User: What chemical problem does the bacterial toxin Y4kP pose for a binder?

Expert: The site is mostly helical, with a little strand, and mixes leucines, valine and tryptophan with charged arginines and glutamates. A binder has to cover the oily side chains without stranding the charged ones away from water. All structures and outcomes here come from computation, with nothing measured in an experiment.

User: The target is: MKIVWSRKALGDLSAIRAYIARDNPAAARRMVLHLVETLETTLPGAPHIGRPGRIFGTREFVVTGTPYLVPYRVQNETIHLLRLYHGARRWPDAL

The starting design, a 65-residue minibinder, is: MDAEPLRFLLEIFYDAGNYNSRIVERTVMNYGGVSKENAKILARIMKRGEAKTVEEFLEIIKKYQ

The predicted pose of the binder on its target:
């Protein structure tokens, strides 16, 4: 099943990289690669693995070994990655 | 931020250096406008280090579109 990164999800990934890189550039590189690889290797084979999301019609996947939660939608045989949030942060009612 | 998914993801892979080659094939197939067969060739080109930068690789991708 195909994955599509929304513009907001790419922006969130960039923000995560920048935030971690302030203190540890190598950790930032490792984290963003881990997020991308985990999403790309897990979701296509198990698109319903995430729990039902806070927003109707979405699911949420917690990336193993990280505090990051990924809201996504499965639509027309395609997985749409909507955002990447730090799990301890509150996030908006609309994506 | 307006981000081109292909360029952005490739930059992550080039920066990290230890990526899985299948993720390059998937990325190029999904965003590169190339066939599955050509995506496999392009992933091999990147793995062999034949394109030193994302910009060089993007130019090579255009030849396979």
């Amino acid at each position: 099943m195909k994955i599509v990164w929304s513009r907001k999800a790419l922006g969130d990934l960039s923000a995560i990289r920048a935030y971690i890189a302030r203190d540890n550039p190598a950790a930032a590189r490792r984290m963003v690669l881990h997020l991308v690889e985990t999403l790309e290797t897990t979701l296509p084979g198990a698109p319903h693995i995430g729990r039902p999301g806070r927003i109707f019609g979405t699911r949420e996947f917690v990336v193993t070994g990280t505090p990051y939660l990924v809201p996504y939608r499965v639509q027309n045989e395609t997985i749409h990655l909507l955002r990447l949030y730090h799990g301890a942060r509150r996030w908006p009612d609309a994506l | 931020m307006d981000a081109e998914p292909l360029r952005f993801l490739l930059e992550i892979f080039y920066d990290a250096g230890n990526y899985n080659s299948r993720i390059v094939e998937r990325t190029v197939m999904n965003y590169g406008g190339v066939s599955k067969e050509n995506a496999k060739i392009l992933a091999r080109i990147m793995k062999r280090g034949e394109a030193k930068t994302v910009e060089e690789f993007l130019e090579i991708i255009k030849k396979y579109q």

In the binder's second helix, Thr27 has no steady contact, Asn30 touches target Lys2, and Tyr31 hydrogen bonds to the backbone of target Ile3 and Trp5. What about valine in place of Thr27 and histidine in place of both Asn30 and Tyr31?

Expert: The calculation favors this variant, which becomes the running best. Val27 meets target Glu40, His30 stays against Lys2, and His31 only grazes the target. Binder Glu4 takes over from Asp2 in a salt bridge to target Arg7. Valine's new contact may help, but no substitution can be credited alone.

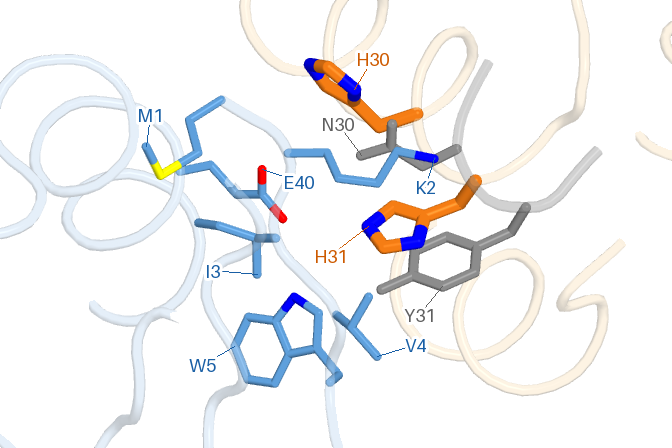
Histidine (new, orange) in place of binder Asn30 and Tyr31 (old, gray), near target Lys2, Ile3 and Trp5 (blue). Only one of the repeated predictions is pictured each time, with dashes for its possible hydrogen bonds; some don't hold up in repeat predictions, and the text doesn't count them.

User: Besides binder Glu4's bridge and His31's light contact, Ala16 touches target Leu33. What about serine in place of Glu4, methionine in place of Ala16 and asparagine in place of His31?

Expert: This is strongly disfavored, and no reliable complex emerges. Methionine might crowd a space suited to alanine, but that is conjecture.

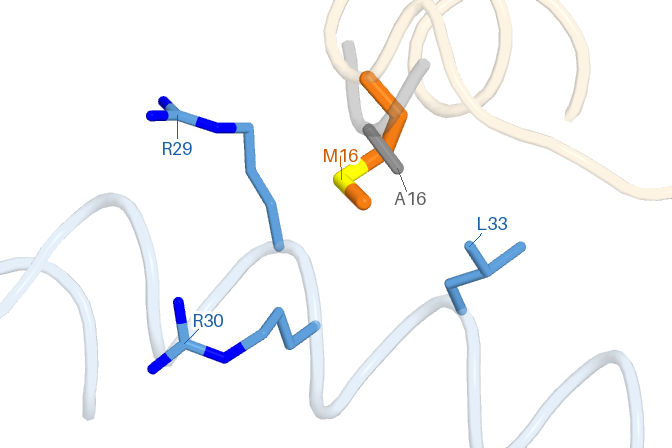
Methionine in place of binder Ala16, near target Arg29 and Leu33.

User: Binder Ile23 lies against target Glu37 and Thr41. Suppose we put lysine in place of Ile23, aspartate in place of Glu4, the Arg7 partner, and glutamate in place of His30, beside Lys2?

Expert: The calculation heavily disfavors it and cannot place the binder with confidence. The charges look complementary, but that apparently isn't enough.

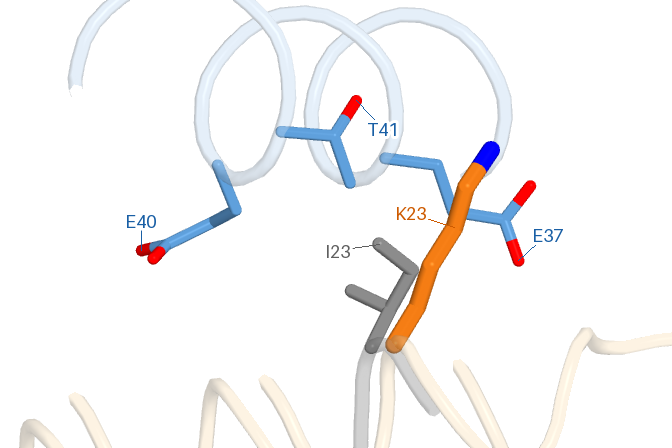
Lysine in place of binder Ile23, near target Glu37, Glu40 and Thr41.

User: Binder Phe8 spans target Leu10, Leu13 and Ser14, while Asn18 brushes Leu33. How about leucine in place of both Phe8 and Ile23, and aspartate in place of Asn18?

Expert: It comes out about even, so the running best stays. Leu8 reaches only target Leu10, Leu23 keeps Glu37, and Asp18 remains peripheral. The Arg7 bridge and a hydrogen bond to Glu37 disappear, so the contacts don't explain the tie.

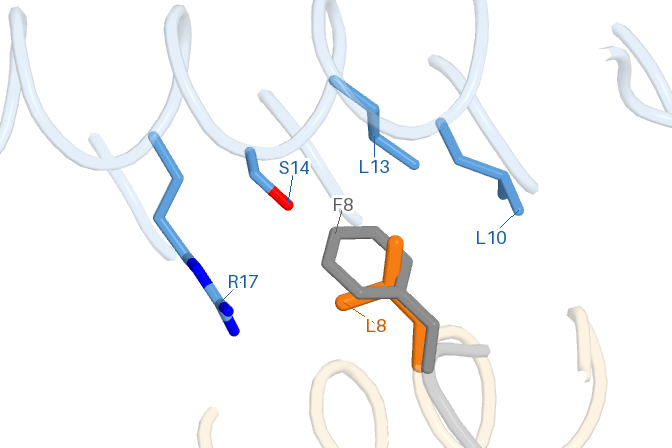
Leucine in place of binder Phe8, near target Leu10, Leu13 and Ser14.

User: Binder Ile12 sits among target Leu13, Val32 and Leu33. What of glutamine in place of Ile12, arginine in place of Phe8 and valine in place of Ile23?

Expert: That variant is disfavored. Arg8 hydrogen bonds to target Ser14 and the Leu10 backbone, Gln12 retains only Val32, and Val23 keeps isoleucine's partners. Neither polar newcomer covers target Leu13, a plausible cost.

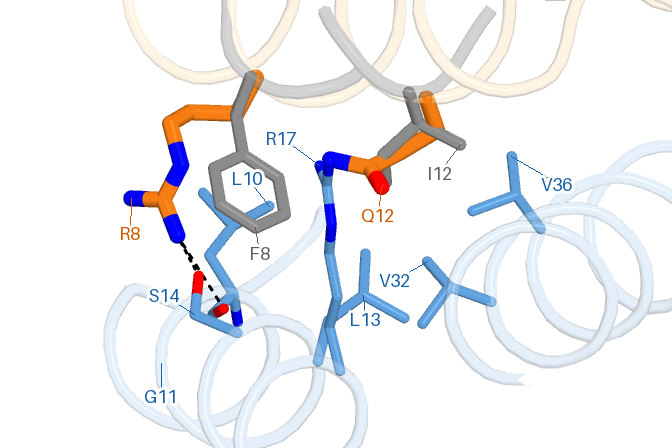
Arginine in place of binder Phe8 and glutamine in place of Ile12, near target Leu10, Leu13 and Val32.

User: Binder Pro5 touches target Leu10, Phe13 touches Leu33 and Val36, and Asp15 touches Arg29. What about lysine in place of Pro5, tyrosine in place of Phe13 and asparagine in place of Asp15?

Expert: It is disfavored by a wide margin. Lys5 hydrogen bonds to the target's Trp5 backbone, Tyr13 trades Val36 for Glu37, and Asn15 stays by Arg29. Binder Ile12 loses target Leu13, so poorer nonpolar packing may be responsible.

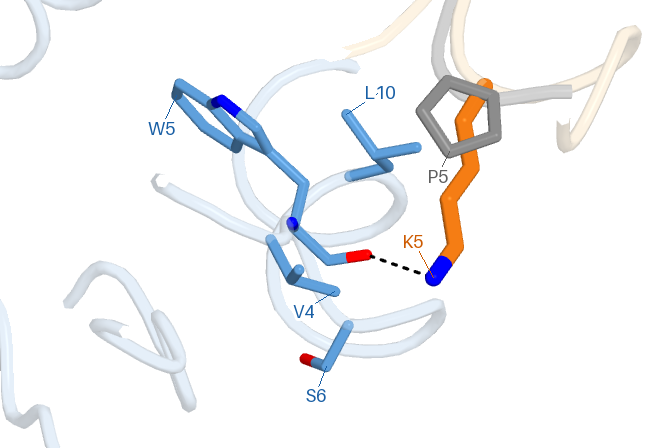
Lysine in place of binder Pro5, near target Trp5 and Leu10.

User: Binder Arg26 hydrogen bonds to the backbone of target Glu40, which Val27 also touches. And with alanine in place of Arg26, tyrosine in place of Val27 and valine in place of Phe13?

Expert: The calculation strongly disfavors this, giving no trustworthy arrangement. Valine could leave a gap over target Leu33 and Val36, or tyrosine could be too bulky.

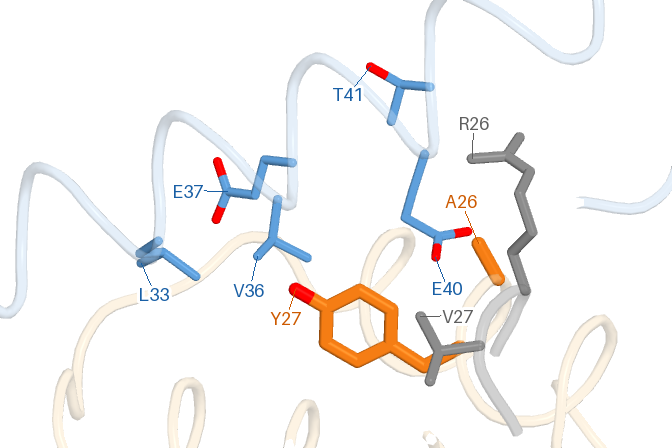
Alanine in place of binder Arg26 and tyrosine in place of Val27, near target Glu40 and Thr41.

User: The backbone of binder Asn20, in a loop, hydrogen bonds to target Glu37. What about lysine in place of both Asn20 and Ile23, and arginine in place of Pro5?

Expert: The variant is sharply disfavored. Arg5 bonds to the target's Trp5 backbone, Lys20 keeps the loop's bond, and Lys23 bonds to target Thr41. Neither lysine forms a salt bridge, and the one to Arg7 is lost, so the added charge may go uncompensated.

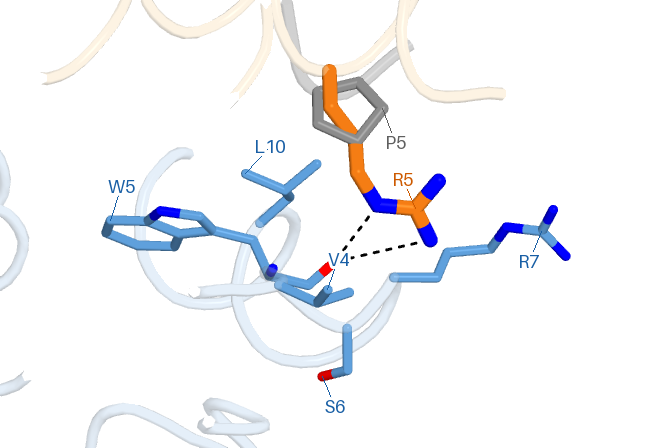
Arginine in place of binder Pro5, near target Trp5, Arg7 and Leu10.

User: Binder Leu9 rests against target Trp5 and Val36. What happens with asparagine in place of Leu9, tryptophan in place of Glu4 and lysine in place of Arg26?

Expert: It is heavily disfavored, with no dependable model of the complex. A polar amide between those oily target residues is one likely problem.

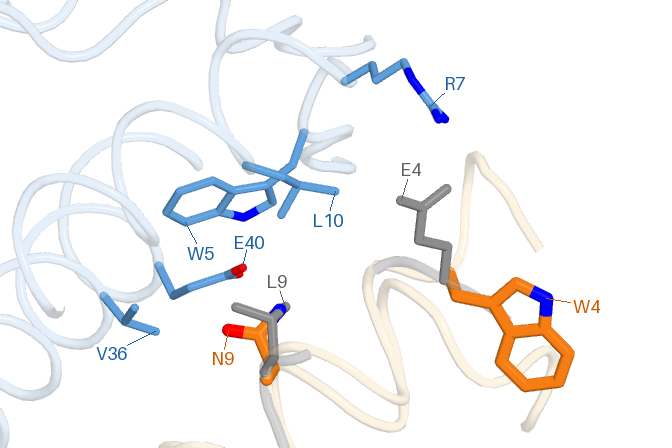
Tryptophan in place of binder Glu4 and asparagine in place of Leu9, near target Trp5, Arg7 and Val36.

User: What about just tyrosine in place of Phe13, over target Leu33 and Val36?

Expert: The calculation strongly disfavors it. The ring keeps both partners, though the Arg7 bridge is lost. The added hydroxyl probably fits this nonpolar spot badly, which could also account for the earlier Tyr13 variant.

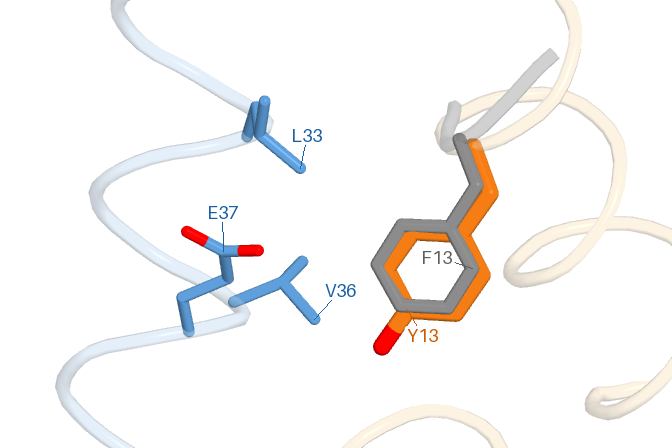
Tyrosine in place of binder Phe13, near target Leu33, Val36 and Glu37.

User: And threonine in place of Arg26, which bonds to the target's Glu40 backbone?

Expert: This is favored and becomes the running best. Thr26 nestles against Glu40, while binder His30 now hydrogen bonds to Glu40 and reaches target Ile3. Binder Ala16 and Asn20 loosen their contacts. The shorter side chain may let the second helix settle against the target.

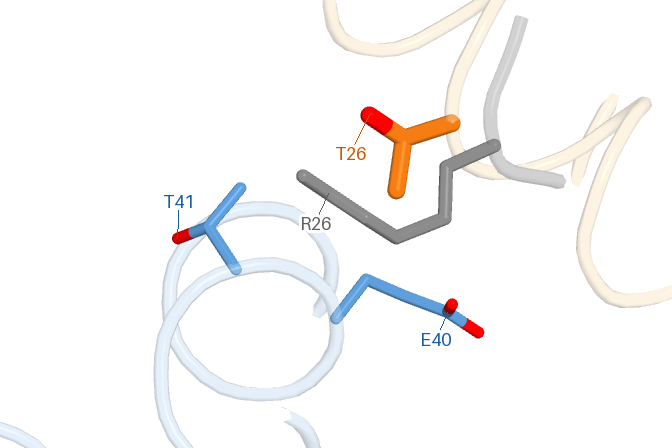
Threonine in place of binder Arg26, near target Glu40 and Thr41.

User: Binder His30 also touches target Pro44, and Phe8 and Ile12 share Leu13. What about methionine in place of Phe8, leucine in place of Ile12 and asparagine in place of His30?

Expert: The calculation disfavors it by a long way. Met8 holds only target Leu10, Leu12 keeps Leu13 and Val32, and Asn30 keeps the Glu40 bond but loses Pro44. Reduced coverage may matter, although Leu8 shed the same contacts in a variant that tied.

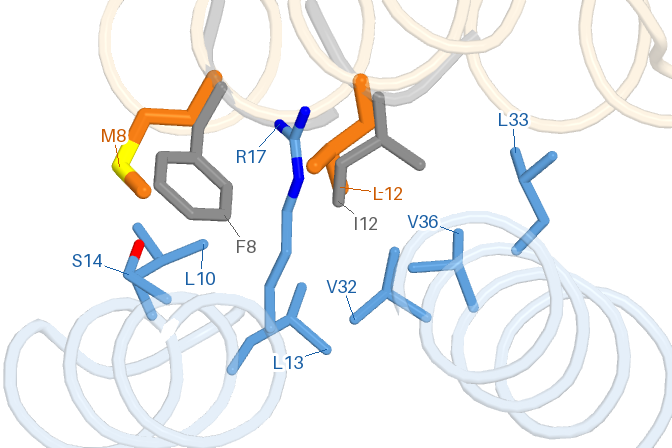
Methionine in place of binder Phe8 and leucine in place of Ile12, near target Leu10, Leu13 and Val32.

User: Binder Asn20 now only skims target Glu37. How does glycine in place of Asn20 fare?

Expert: It is neither favored nor disfavored, and the running best stands. Gly20 has no lasting contact, suggesting that asparagine's side chain contributes little.

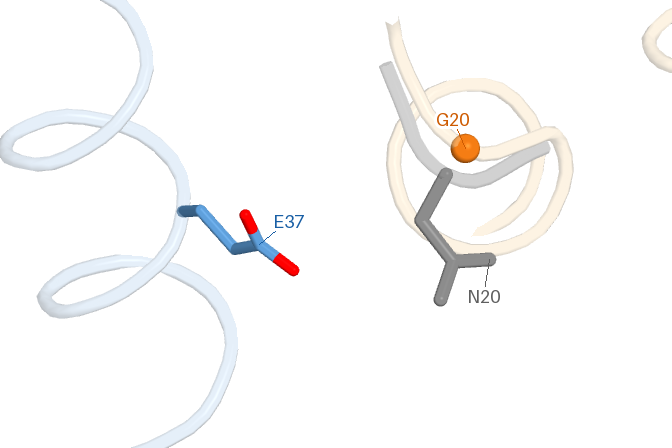
Glycine in place of binder Asn20, near target Glu37.

User: Binder Phe8 and Leu9 cover oily target residues, and His30 bonds to Glu40. What about tyrosine in place of Phe8 and phenylalanine in place of both Leu9 and His30?

Expert: That is strongly disfavored. Tyr8 loses target Leu10, which Phe9 picks up, and Phe30 keeps only Pro44. Binder Ile12 and His31 lose target Leu13 and Ile3, respectively. Extra bulk may shift the helices, and phenylalanine cannot replace histidine's hydrogen bond.

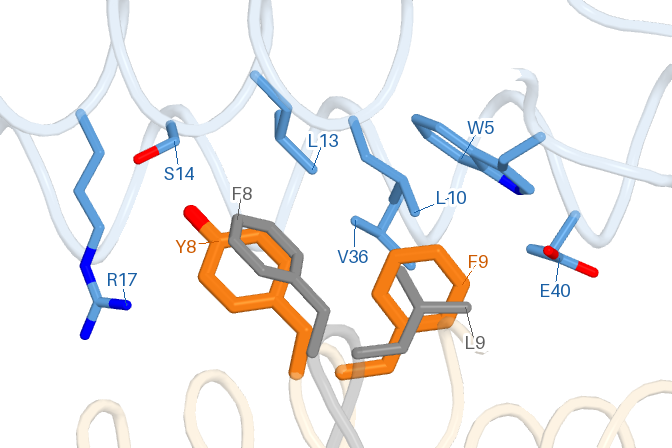
Tyrosine in place of binder Phe8 and phenylalanine in place of Leu9, near target Trp5, Leu10 and Leu13.

User: And phenylalanine in place of Asn20, at the fringe of target Glu37?

Expert: The calculation heavily disfavors it and finds no convincing placement. Since glycine is tolerated, the loop perhaps cannot accommodate a large ring.

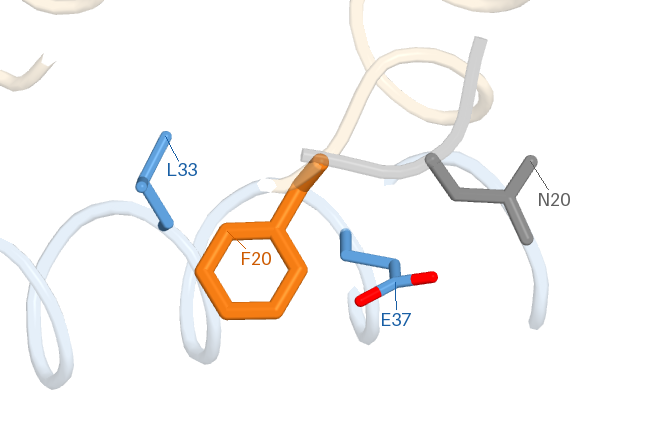
Phenylalanine in place of binder Asn20, near target Leu33 and Glu37.

User: Binder Glu4 has no steady contact in this running best. What about lysine in place of Glu4?

Expert: It is disfavored. Lys4 finds no partner either, so contacts offer no explanation, but repulsion from nearby target Arg7 is plausible.

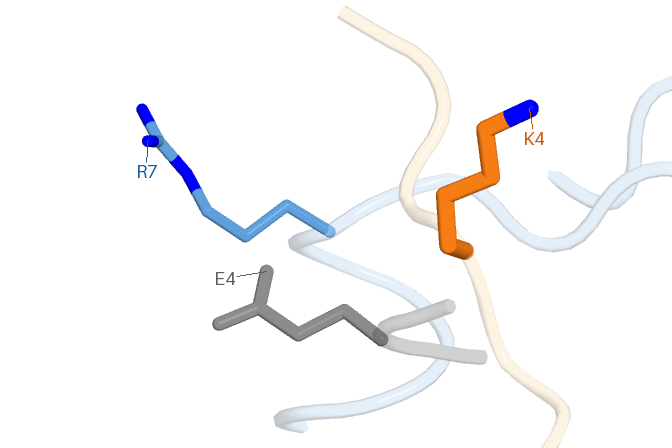
Lysine in place of binder Glu4, near target Arg7.

User: Binder Pro5 now touches target Trp5, Ile23 touches Glu37, and Asn20 grazes it. What about threonine in place of both Pro5 and Asn20, and leucine in place of Ile23?

Expert: The calculation favors this variant, making it the running best. Each new residue keeps its predecessor's partner, so contacts don't reveal why. Leucine suits helices better than isoleucine, which might contribute.

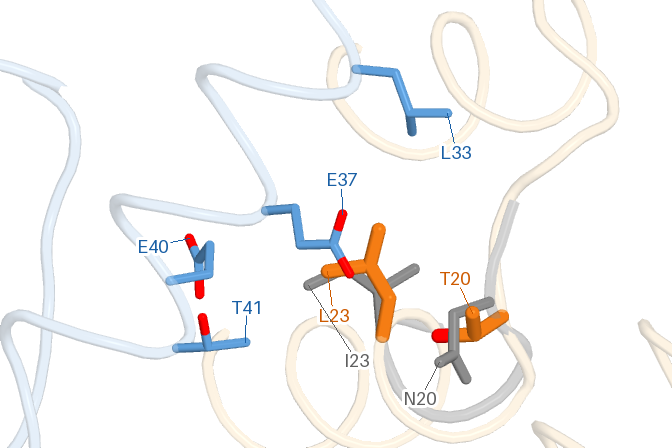
Threonine in place of binder Asn20 and leucine in place of Ile23, near target Glu37.

User: Binder Leu23 touches target Glu37, Val27 touches Glu40, and His31 meets Ile3 and bonds to Glu40. What about isoleucine in place of Leu23, threonine in place of Val27 and tyrosine in place of His31?

Expert: Restoring these starting residues is disfavored. Ile23 gains target Val36 and Glu40, and Tyr31 adds hydrogen bonds to Trp5 and the Ile3 backbone. However, binder Thr26 and Thr27 lack Glu40 contact, Phe8 loses Ser14, and Ile12 loses Leu13. The lost packing may outweigh the gains.

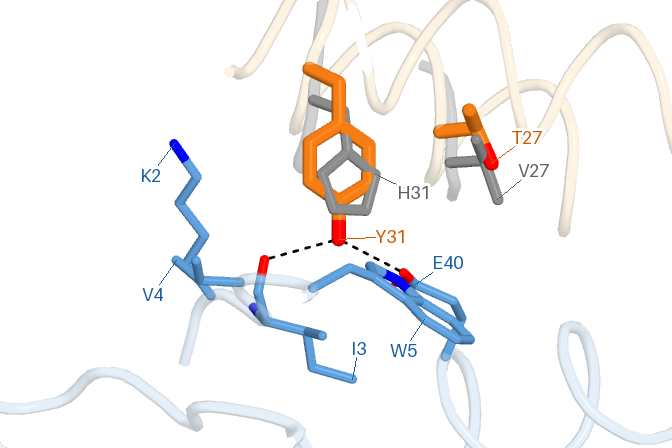
Threonine in place of binder Val27 and tyrosine in place of His31, near target Ile3, Trp5 and Glu40.

User: Which design is best overall?

Expert: The one carrying Thr5, Thr20, Leu23, Thr26, Val27, His30 and His31. It is strongly favored over the start, with a confidently predicted interface: MDAETLRFLLEIFYDAGNYTSRLVETVVMHHGGVSKENAKILARIMKRGEAKTVEEFLEIIKKYQ

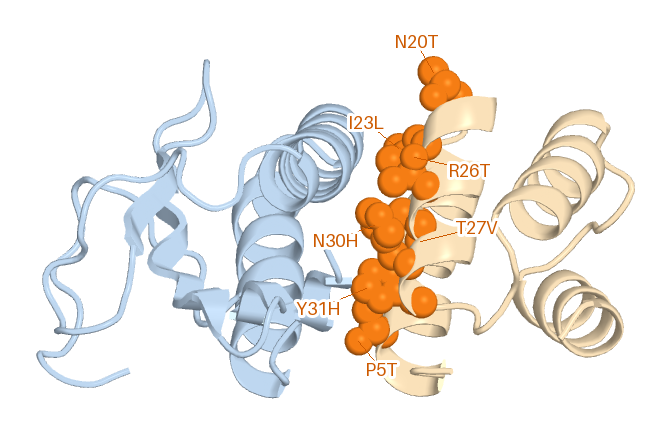
The final complex, with the target pale blue, the binder pale orange and the substituted side chains as orange spheres.

User: What does this target want from a binder?

Expert: The predictions favor a nonpolar face on the binder's first helix: Phe8 over target Leu10 and Leu13, Leu9 against Trp5 and Val36, Ile12 against Leu13 and Val32, and Phe13 over Leu33 and Val36. Binder Glu4 at its edge can pair with target Arg7.

On the second helix, they favor leucine at 23 beside target Glu37, compact threonine and valine at 26 and 27 against Glu40, and histidines at 30 and 31 that touch Ile3 and hydrogen bond to Glu40. Of these, only Thr26 is supported by a substitution made alone.

The clearest things to avoid in the binder are a hydroxyl on the ring at 13, a bulky aromatic at 20 and lysine at 4. Combined substitutions also caution, less directly, against polar residues at 8, 9 and 12, lysine at 23, and trading nonpolar packing for extra hydrogen bonds.